Side-chain replacements in a nanobody designed against a bacterial mRNA interferase

The target is a bacterial mRNA interferase, with the sequence: MKRGEVWWINFDPSVGGEIKKKRPAVIISNDAANKYLNRVQVVPLTCKTERVYPSEALVTFRGKQSKAMADQLTTVSKLRLINRGGRLTDAEMRQVERAAKVQLDLI

The starting nanobody, numbered sequentially rather than by an antibody scheme, is: QVQLVESGGALVQPGGSLRLSCAASGFTFSDNAMRWYRQAPGKEREWVATITAVSGETAYEDSVKGRFTISRDDARNTVYLQMNSLKPEDTAVYYCAKENIDDDGSGSYMSWGQGTQVTVSS

Predicted structure:
């Protein structure tokens, strides 16, 4: 799992059975951490793109417009990653990074 | 189409070992977490173990920790379950599974193999 990949993630507490709270999220953690830790930092995506706040970035996922919500940046166990669904472009990742900097009051 | 075919189930004595295999096709195996479930007679199907894609992180149901090991071979599209120190309560049909997610994320469903019978008795 690499920075910029979009994975389907189980945000529910259970790791077994069928759960309805699956969301796509982009990995924003650095690849050294992604390789060696049992966890990653992710920014969830939503298809609700009517408004795009400064801590959000427009992206395309599976041919549909989505937005990355950096205000919901979170750490997840790798055990919650179900399957790889895609990868953002470098340009899209720069916008996600910008949105994360806004949310976290960096530079 | 997703196909999962389990094998390796047998009759063994308590304390014995088995290695189950699950051959997978019809999807990008290396992109998917894989799971083992089991179903004892008269009981619901229960989760046993999970292995993640790529990094290979593993999780186990408490009763099998330290005795069972899940592994994968992405070159052969195969997931394994090494079962050691088998007990009579491990008797079940063992299924490998892959979770499928609808394109819009609105729902999910499991693809199952037909299962392989493991029986632990004297």
């Amino acid at each position: 799992m690499k920075r910029g990949e979009v994975w389907w993630i189980n945000f529910d507490p259970s790791v077994g059975g069928e759960i309805k709270k699956k969301r796509p999220a982009v990995i924003i953690s650095n690849d050294a951490a992604n390789k060696y830790l049992n966890r990653v930092q992710v920014v969830p995506l939503t298809c609700k793109t009517e408004r795009v706040y400064p801590s959000e970035a427009l992206v395309t996922f599976r041919g549909k417009q989505s937005k990355a919500m950096a205000d919901q940046l979170t750490t997840v166990s790798k055990l919650r990653l179900i399957n790889r669904g895609g990868r953002l472009t470098d340009a899209e990742m720069r916008q996600v990074e910008r949105a994360a900097k806004v949310q976290l009051d960096l530079i | 189409q997703v196909q999962l075919v389990e094998s390796g189930g047998a009759l063994v004595q308590p304390g014995g070992s088995l290695r189950l295999s699950c051959a997978a096709s019809g999807f990008t195996f290396s992109d998917n977490a894989m799971r083992w479930y089991r179903q004892a007679p008269g009981k619901e199907r229960e989760w046993v173990a999970t292995i993640t894609a790529v990094s290979g992180e593993t999780a186990y149901e408490d009763s099998v920790k330290g005795r069972f090991t899940i592994s994968r071979d992405d070159a052969r599209n195969t997931v394994y379950l090494q079962m050691n120190s088998l007990k009579p309560e491990d008797t079940a049909v063992y299924y490998c599974a892959k979770e499928n997610i609808d394109d819009d994320g609105s729902g999910s469903y499991m693809s199952w193999g037909q299962g392989t019978q493991v029986t632990v008795s004297s």

All structures and effects on binding described here are computed rather than measured.

(1) The first round changes binder Ile101 to Lys in CDR3 and is predicted to destabilize the complex greatly. Ile101 rests against target Trp8, Lys22 and Ile82, whereas the lysine variant has no reliable placement. A positive charge probably suits neither the hydrophobic surfaces nor the nearby target lysine. The starting design remains the baseline, the best design so far, on which each round builds.

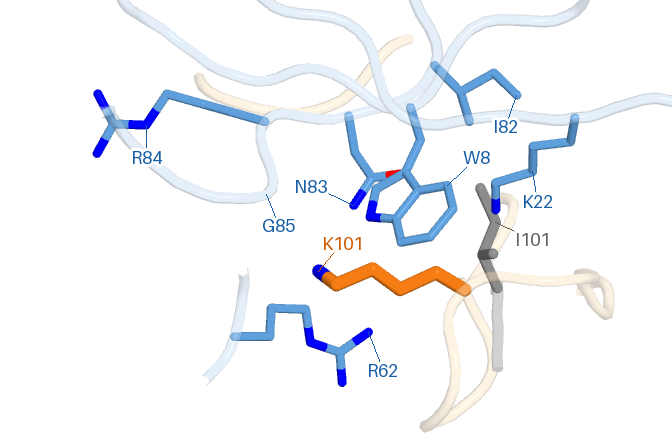
Binder Ile101 to Lys, with the old side chain in gray, the new one in orange and target residues, including Trp8, Lys22 and Ile82, in blue. Only one of the repeated predictions is pictured each time, with dashes for its possible hydrogen bonds; some don't hold up in repeat predictions, and the text doesn't count them.

(2) Two replacements in the binder's CDR3, Glu99 to His and Ser108 to Arg, give a much poorer predicted binder and are discarded. Both original residues engage target Lys22, Glu99 through a salt bridge and Ser108 through a hydrogen bond. The variant's position is uncertain, but removing an acid and adding a base beside this lysine plausibly turns attraction into repulsion.

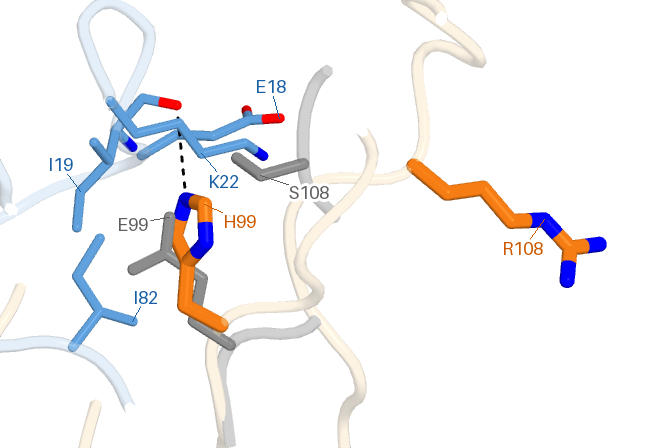
Binder Glu99 to His and Ser108 to Arg, with target Glu18, Ile19, Lys22 and Ile82.

(3) Changing binder Val54 to Ala in CDR2 and Glu99 to Asp in CDR3 leaves predicted stability about the same, so the baseline stands. Ala54 still meets target Trp7 and adds Met1. The shorter Asp99 loses the salt bridge to target Lys22, but stays against Ile82 and hydrogen bonds to Asn83 through its backbone. The salt bridge thus appears dispensable here, although the new contacts may mask its loss.

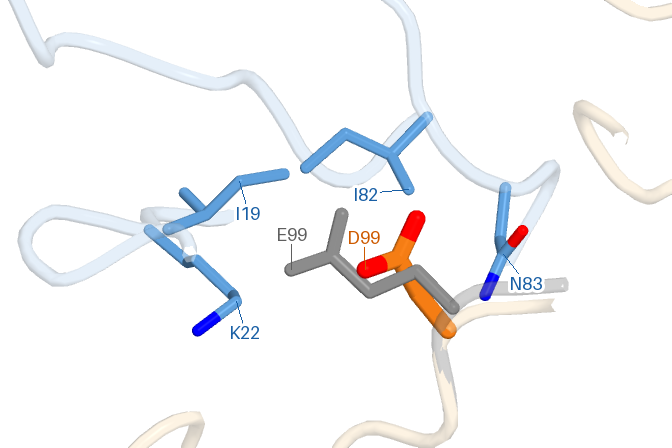
Binder Glu99 to Asp, with target Ile19, Lys22, Ile82 and Asn83.

(4) In CDR1, binder Asp31 to Ala is predicted to destabilize the complex severely and is dropped. Asp31 lies against target Arg84, joined to it by a salt bridge and a hydrogen bond between their backbones. Alanine could in principle keep the backbone bond, yet no dependable arrangement of the chains emerges, suggesting that the carboxylate helps anchor this loop.

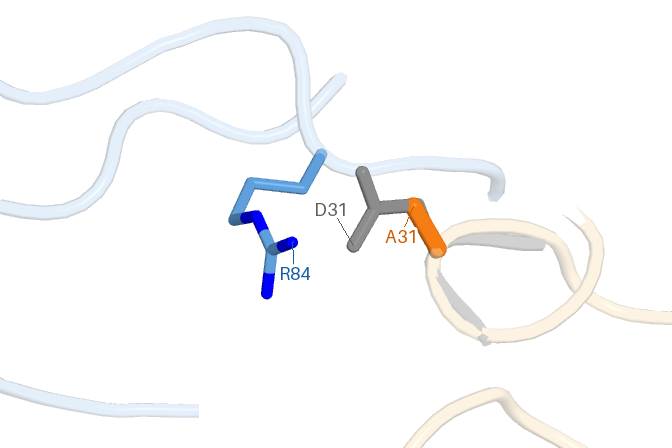
Binder Asp31 to Ala, with target Arg84.

(5) This round pairs binder Glu57 to Leu in CDR2 with Ser108 to Ala in CDR3, yielding a poorer predicted binder. Leu57 keeps contact with target Asn38 and Lys78 but not Leu79, and binder Ser55 parts from target Lys78. Ala108 still touches target Lys22 but has no hydroxyl to bond with it. These losses may outweigh a new hydrogen bond from the backbone of binder Glu99 to target Asn83. Neither replacement can be blamed alone, and neither is kept.

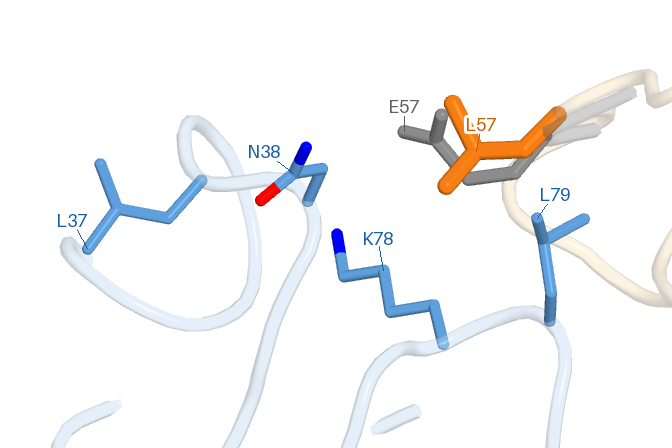
Binder Glu57 to Leu, with target Leu37, Asn38, Lys78 and Leu79.

(6) Binder Ala59 to Phe, in CDR2, is predicted to destabilize the complex and is set aside. Alanine touches only target Leu79, while the ring also reaches Lys78. Neighbouring binder contacts shift: Thr50 meets target Leu79, Thr52 moves from Leu79 to Lys78, Ser55 leaves Lys78, and Glu57 trades target Asn38 for a salt bridge with Lys78. The added bulk seems to force a less favourable fit despite the new contacts.

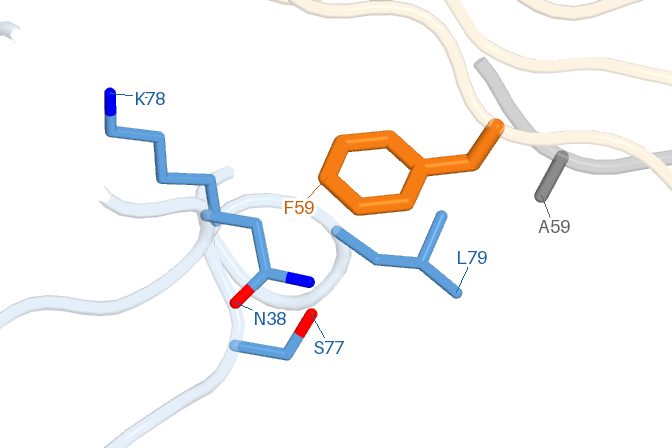
Binder Ala59 to Phe, with target Asn38, Ser77, Lys78 and Leu79.

(7) With binder Gly105 to Met in CDR3, predicted binding is essentially unchanged, and the baseline is retained. Glycine only grazes target Trp8 and Lys22, whereas methionine settles against Trp8, Pro24 and Cys47. Binder Ala33 and framework Trp47 also gain contacts, but CDR2 loses some with target Asn38, Lys78 and Leu79. Gains and losses may simply cancel.

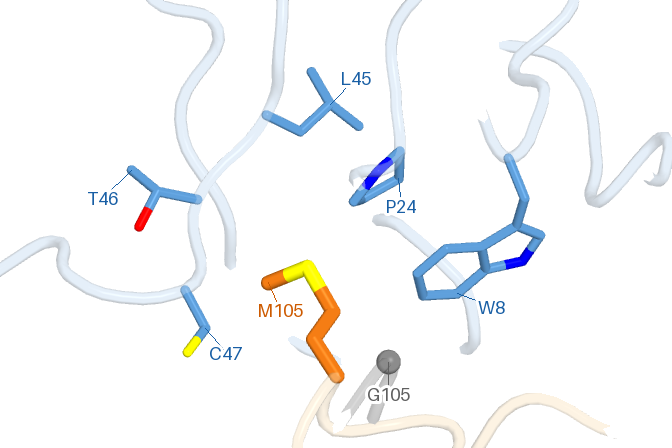
Binder Gly105 to Met, with target Trp8, Pro24, Leu45, Thr46 and Cys47.

(8) The nanobody carrying Glu99 to Tyr in CDR3 is a poorer predicted binder than the baseline and is not kept. Tyrosine hydrogen bonds to the backbone of target Gly17 and Ile19 and lies against Glu18, Ile19 and Ile82, but gives up Lys22. Since aspartate also loses that salt bridge without evident cost, the likelier cause is the ring's bulk or the missing negative charge.

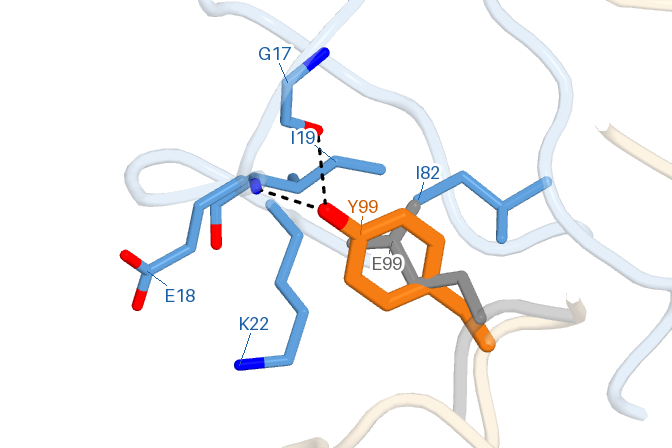
Binder Glu99 to Tyr, with target Gly17, Glu18, Ile19, Lys22 and Ile82.

(9) Changing binder Arg35 to Ile in CDR1 strongly destabilizes the modelled complex, so arginine stays. Arg35 merely brushes target Val15, and the variant cannot be placed with confidence. So slight a contact does not explain the result; arginine may instead support the nanobody's own loop structure.

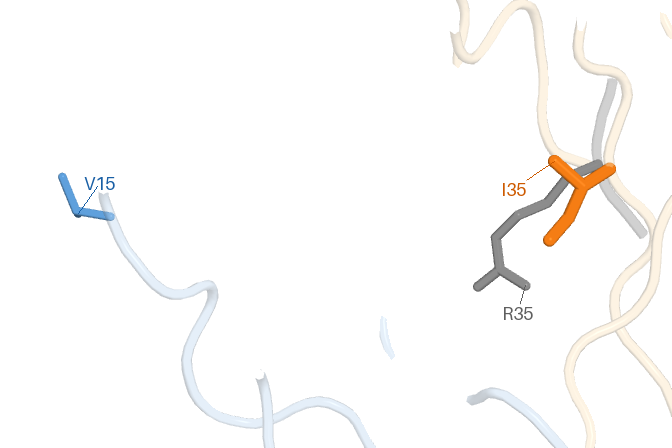
Binder Arg35 to Ile, with target Val15.

(10) Together, binder Glu57 to Trp in CDR2 and Glu99 to Asn in CDR3 make a far poorer predicted binder and are rejected. In the baseline, these glutamates lie beside target Lys78 and Lys22, respectively. The variant has no well-defined binding mode. Tryptophan's size or the removal of both negative charges could be responsible, and this round cannot separate the two.

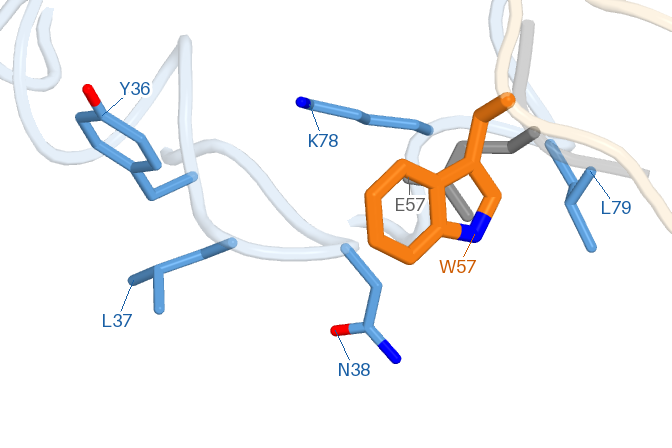
Binder Glu57 to Trp, with target Tyr36, Leu37, Asn38, Lys78 and Leu79.

(11) Binder Glu99 to Arg and Tyr109 to Ile, both in CDR3, are predicted to destabilize the complex greatly. Glu99 pairs with target Lys22, while Tyr109 has no consistent partner on the target. The new contacts cannot be assigned reliably, but charge reversal beside the lysine is a reasonable suspect, as is a change in loop shape without the tyrosine. The baseline holds.

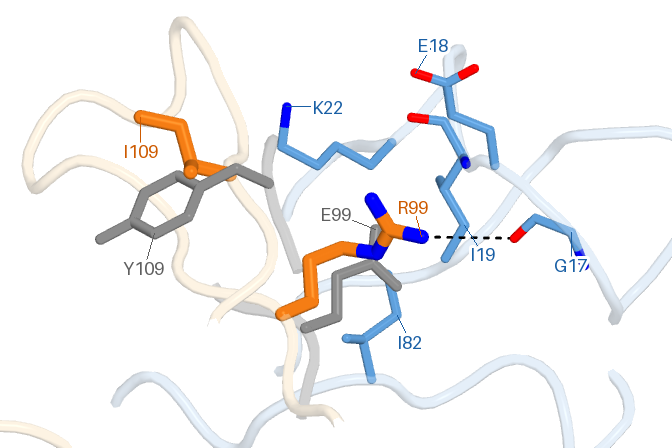
Binder Glu99 to Arg and Tyr109 to Ile, with target Gly17, Glu18, Ile19, Lys22 and Ile82.

(12) Combining binder Ala53 to Ser in CDR2 with Glu99 to Tyr in CDR3 produces a much poorer predicted binder, which is discarded. Ala53 normally sits against target Trp7, and Glu99 against Lys22 and Ile82, but the variant finds no convincing orientation. The tyrosine alone costs less in round 8, suggesting that a polar hydroxyl beside the target's indole ring adds to the penalty.

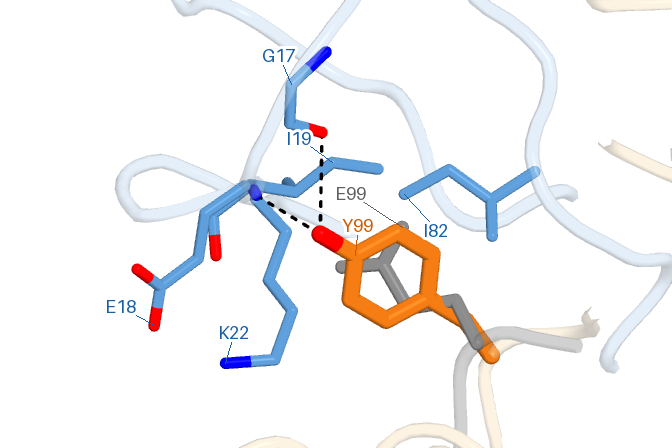
Binder Glu99 to Tyr, with target Gly17, Glu18, Ile19, Lys22 and Ile82.

(13) In CDR3, binder Met110 to Arg is predicted to destabilize the complex and is not adopted. Methionine makes no persistent target contact, and arginine only skims target Gly17, Glu18 and Ile19. The effect appears indirect: although binder Arg35 gains a hydrogen bond to the backbone of target Val15, binder Glu99 loses its salt bridge and Ser108 its hydrogen bond to target Lys22.

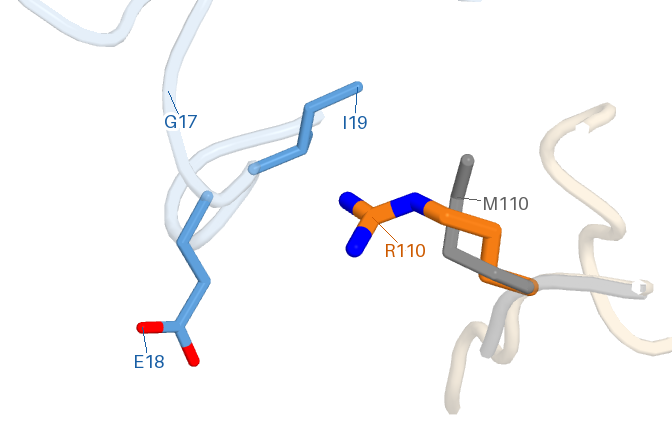
Binder Met110 to Arg, with target Gly17, Glu18 and Ile19.

(14) This round pairs binder Thr52 to Val in CDR2 with Ile101 to Phe in CDR3, and the result is a better predicted binder. Val52 keeps the contact with target Leu79, offering a methyl group in place of a hydroxyl. Phe101 retains target Trp8, Lys22 and Ile82 and extends to Asn83. Elsewhere, binder Ala33 closes against target Ile82, binder Glu99 exchanges that residue for a backbone hydrogen bond to target Asn83, and binder Ser55 leaves target Lys78. Either replacement could improve the hydrophobic fit, and both enter the baseline.

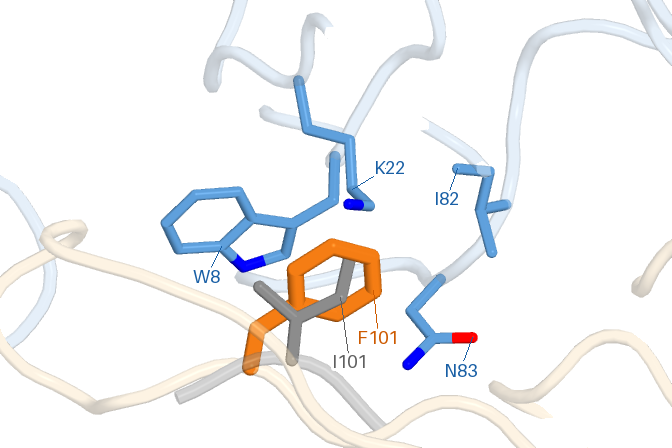
Binder Ile101 to Phe, with target Trp8, Lys22, Ile82 and Asn83.

(15) On this baseline, binder Asp31 to Gly in CDR1 is predicted to destabilize the complex severely, so aspartate is retained. Glycine cannot form the salt bridge with target Arg84, and the nanobody's placement becomes uncertain. Added flexibility may contribute, but the similar result with alanine points to the missing acidic side chain.

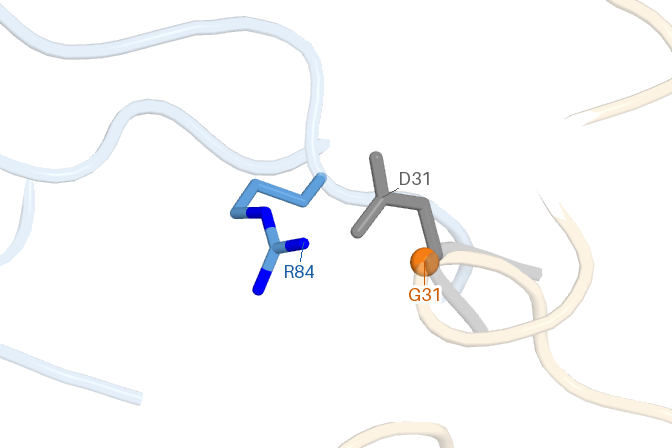
Binder Asp31 to Gly, with target Arg84.

(16) Binder Glu57 to Met in CDR2 and Gly105 to Phe in CDR3 are together predicted to stabilize the complex. Glu57 touches only target Lys78 in the current baseline, while methionine also reaches Leu79. Where glycine scarcely meets target Trp8, Phe105 nestles among Trp8, Pro24, Leu45, Thr46, Cys47 and Phe61. Covering these largely nonpolar surfaces probably outweighs the separation of binder Ala59 from target Leu79 and of binder Ser108 from target Lys22. The ring may fill its site better than the methionine of round 7, but its contribution is not isolated. Both replacements are carried forward.

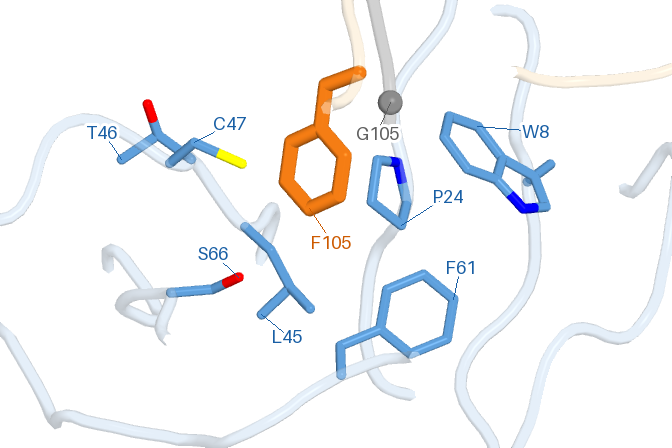
Binder Gly105 to Phe, with target residues including Trp8, Pro24, Leu45, Cys47 and Phe61.

(17) Changing binder Ala33 to Ser in CDR1 gives a better predicted binder, which becomes the baseline. Like alanine, serine rests against target Ile82 and uses its backbone to hydrogen bond with Asn83 and the backbone of Ile82. Its hydroxyl adds a further bond to that backbone, which likely reinforces the pairing with this target strand while adding little bulk.

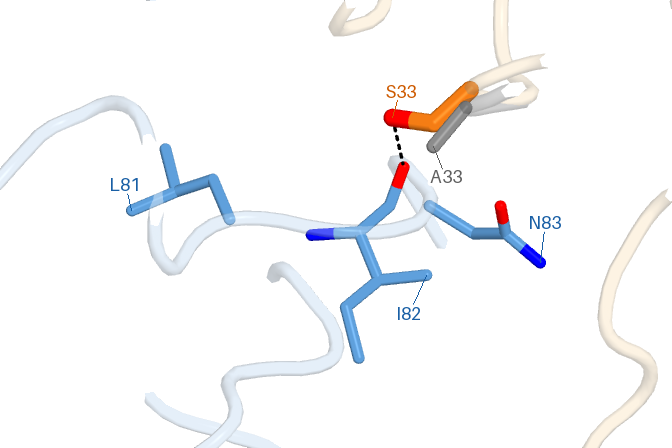
Binder Ala33 to Ser, with target Leu81, Ile82 and Asn83.

The best design overall carries Ala33 to Ser, Thr52 to Val, Glu57 to Met, Ile101 to Phe and Gly105 to Phe. It is a far better predicted binder than the starting nanobody, and its interface is modelled with confidence.

Its sequence is: QVQLVESGGALVQPGGSLRLSCAASGFTFSDNSMRWYRQAPGKEREWVATIVAVSGMTAYEDSVKGRFTISRDDARNTVYLQMNSLKPEDTAVYYCAKENFDDDFSGSYMSWGQGTQVTVSS

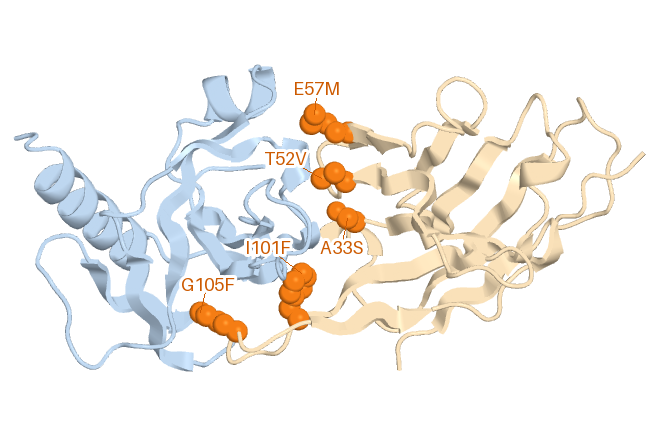
The whole final complex, with the target in pale blue, the binder in pale orange and side chains that differ from the start as orange spheres.

Against this target, the predictions favour a binder whose CDR1 pairs with the target strand from Ile82 to Arg84, using an acid at position 31 and a small hydrogen-bond donor at 33. In CDR3, they favour aromatic rings at 101 and 105 around target Trp8 and an acid at 99 near target Lys22. In CDR2, they favour modest nonpolar side chains, with Ala53 against target Trp7 and Val52 and Met57 against the helical target Leu79. Support for valine, methionine and the two rings comes only from paired replacements. The changes to avoid in the binder, on these predictions, are removing the acid at 31 or 99, placing positive charge at 101 or 110 (and probably 99 or 108), crowding position 59 with a ring, and exchanging Arg35 for isoleucine despite its marginal contact with the target.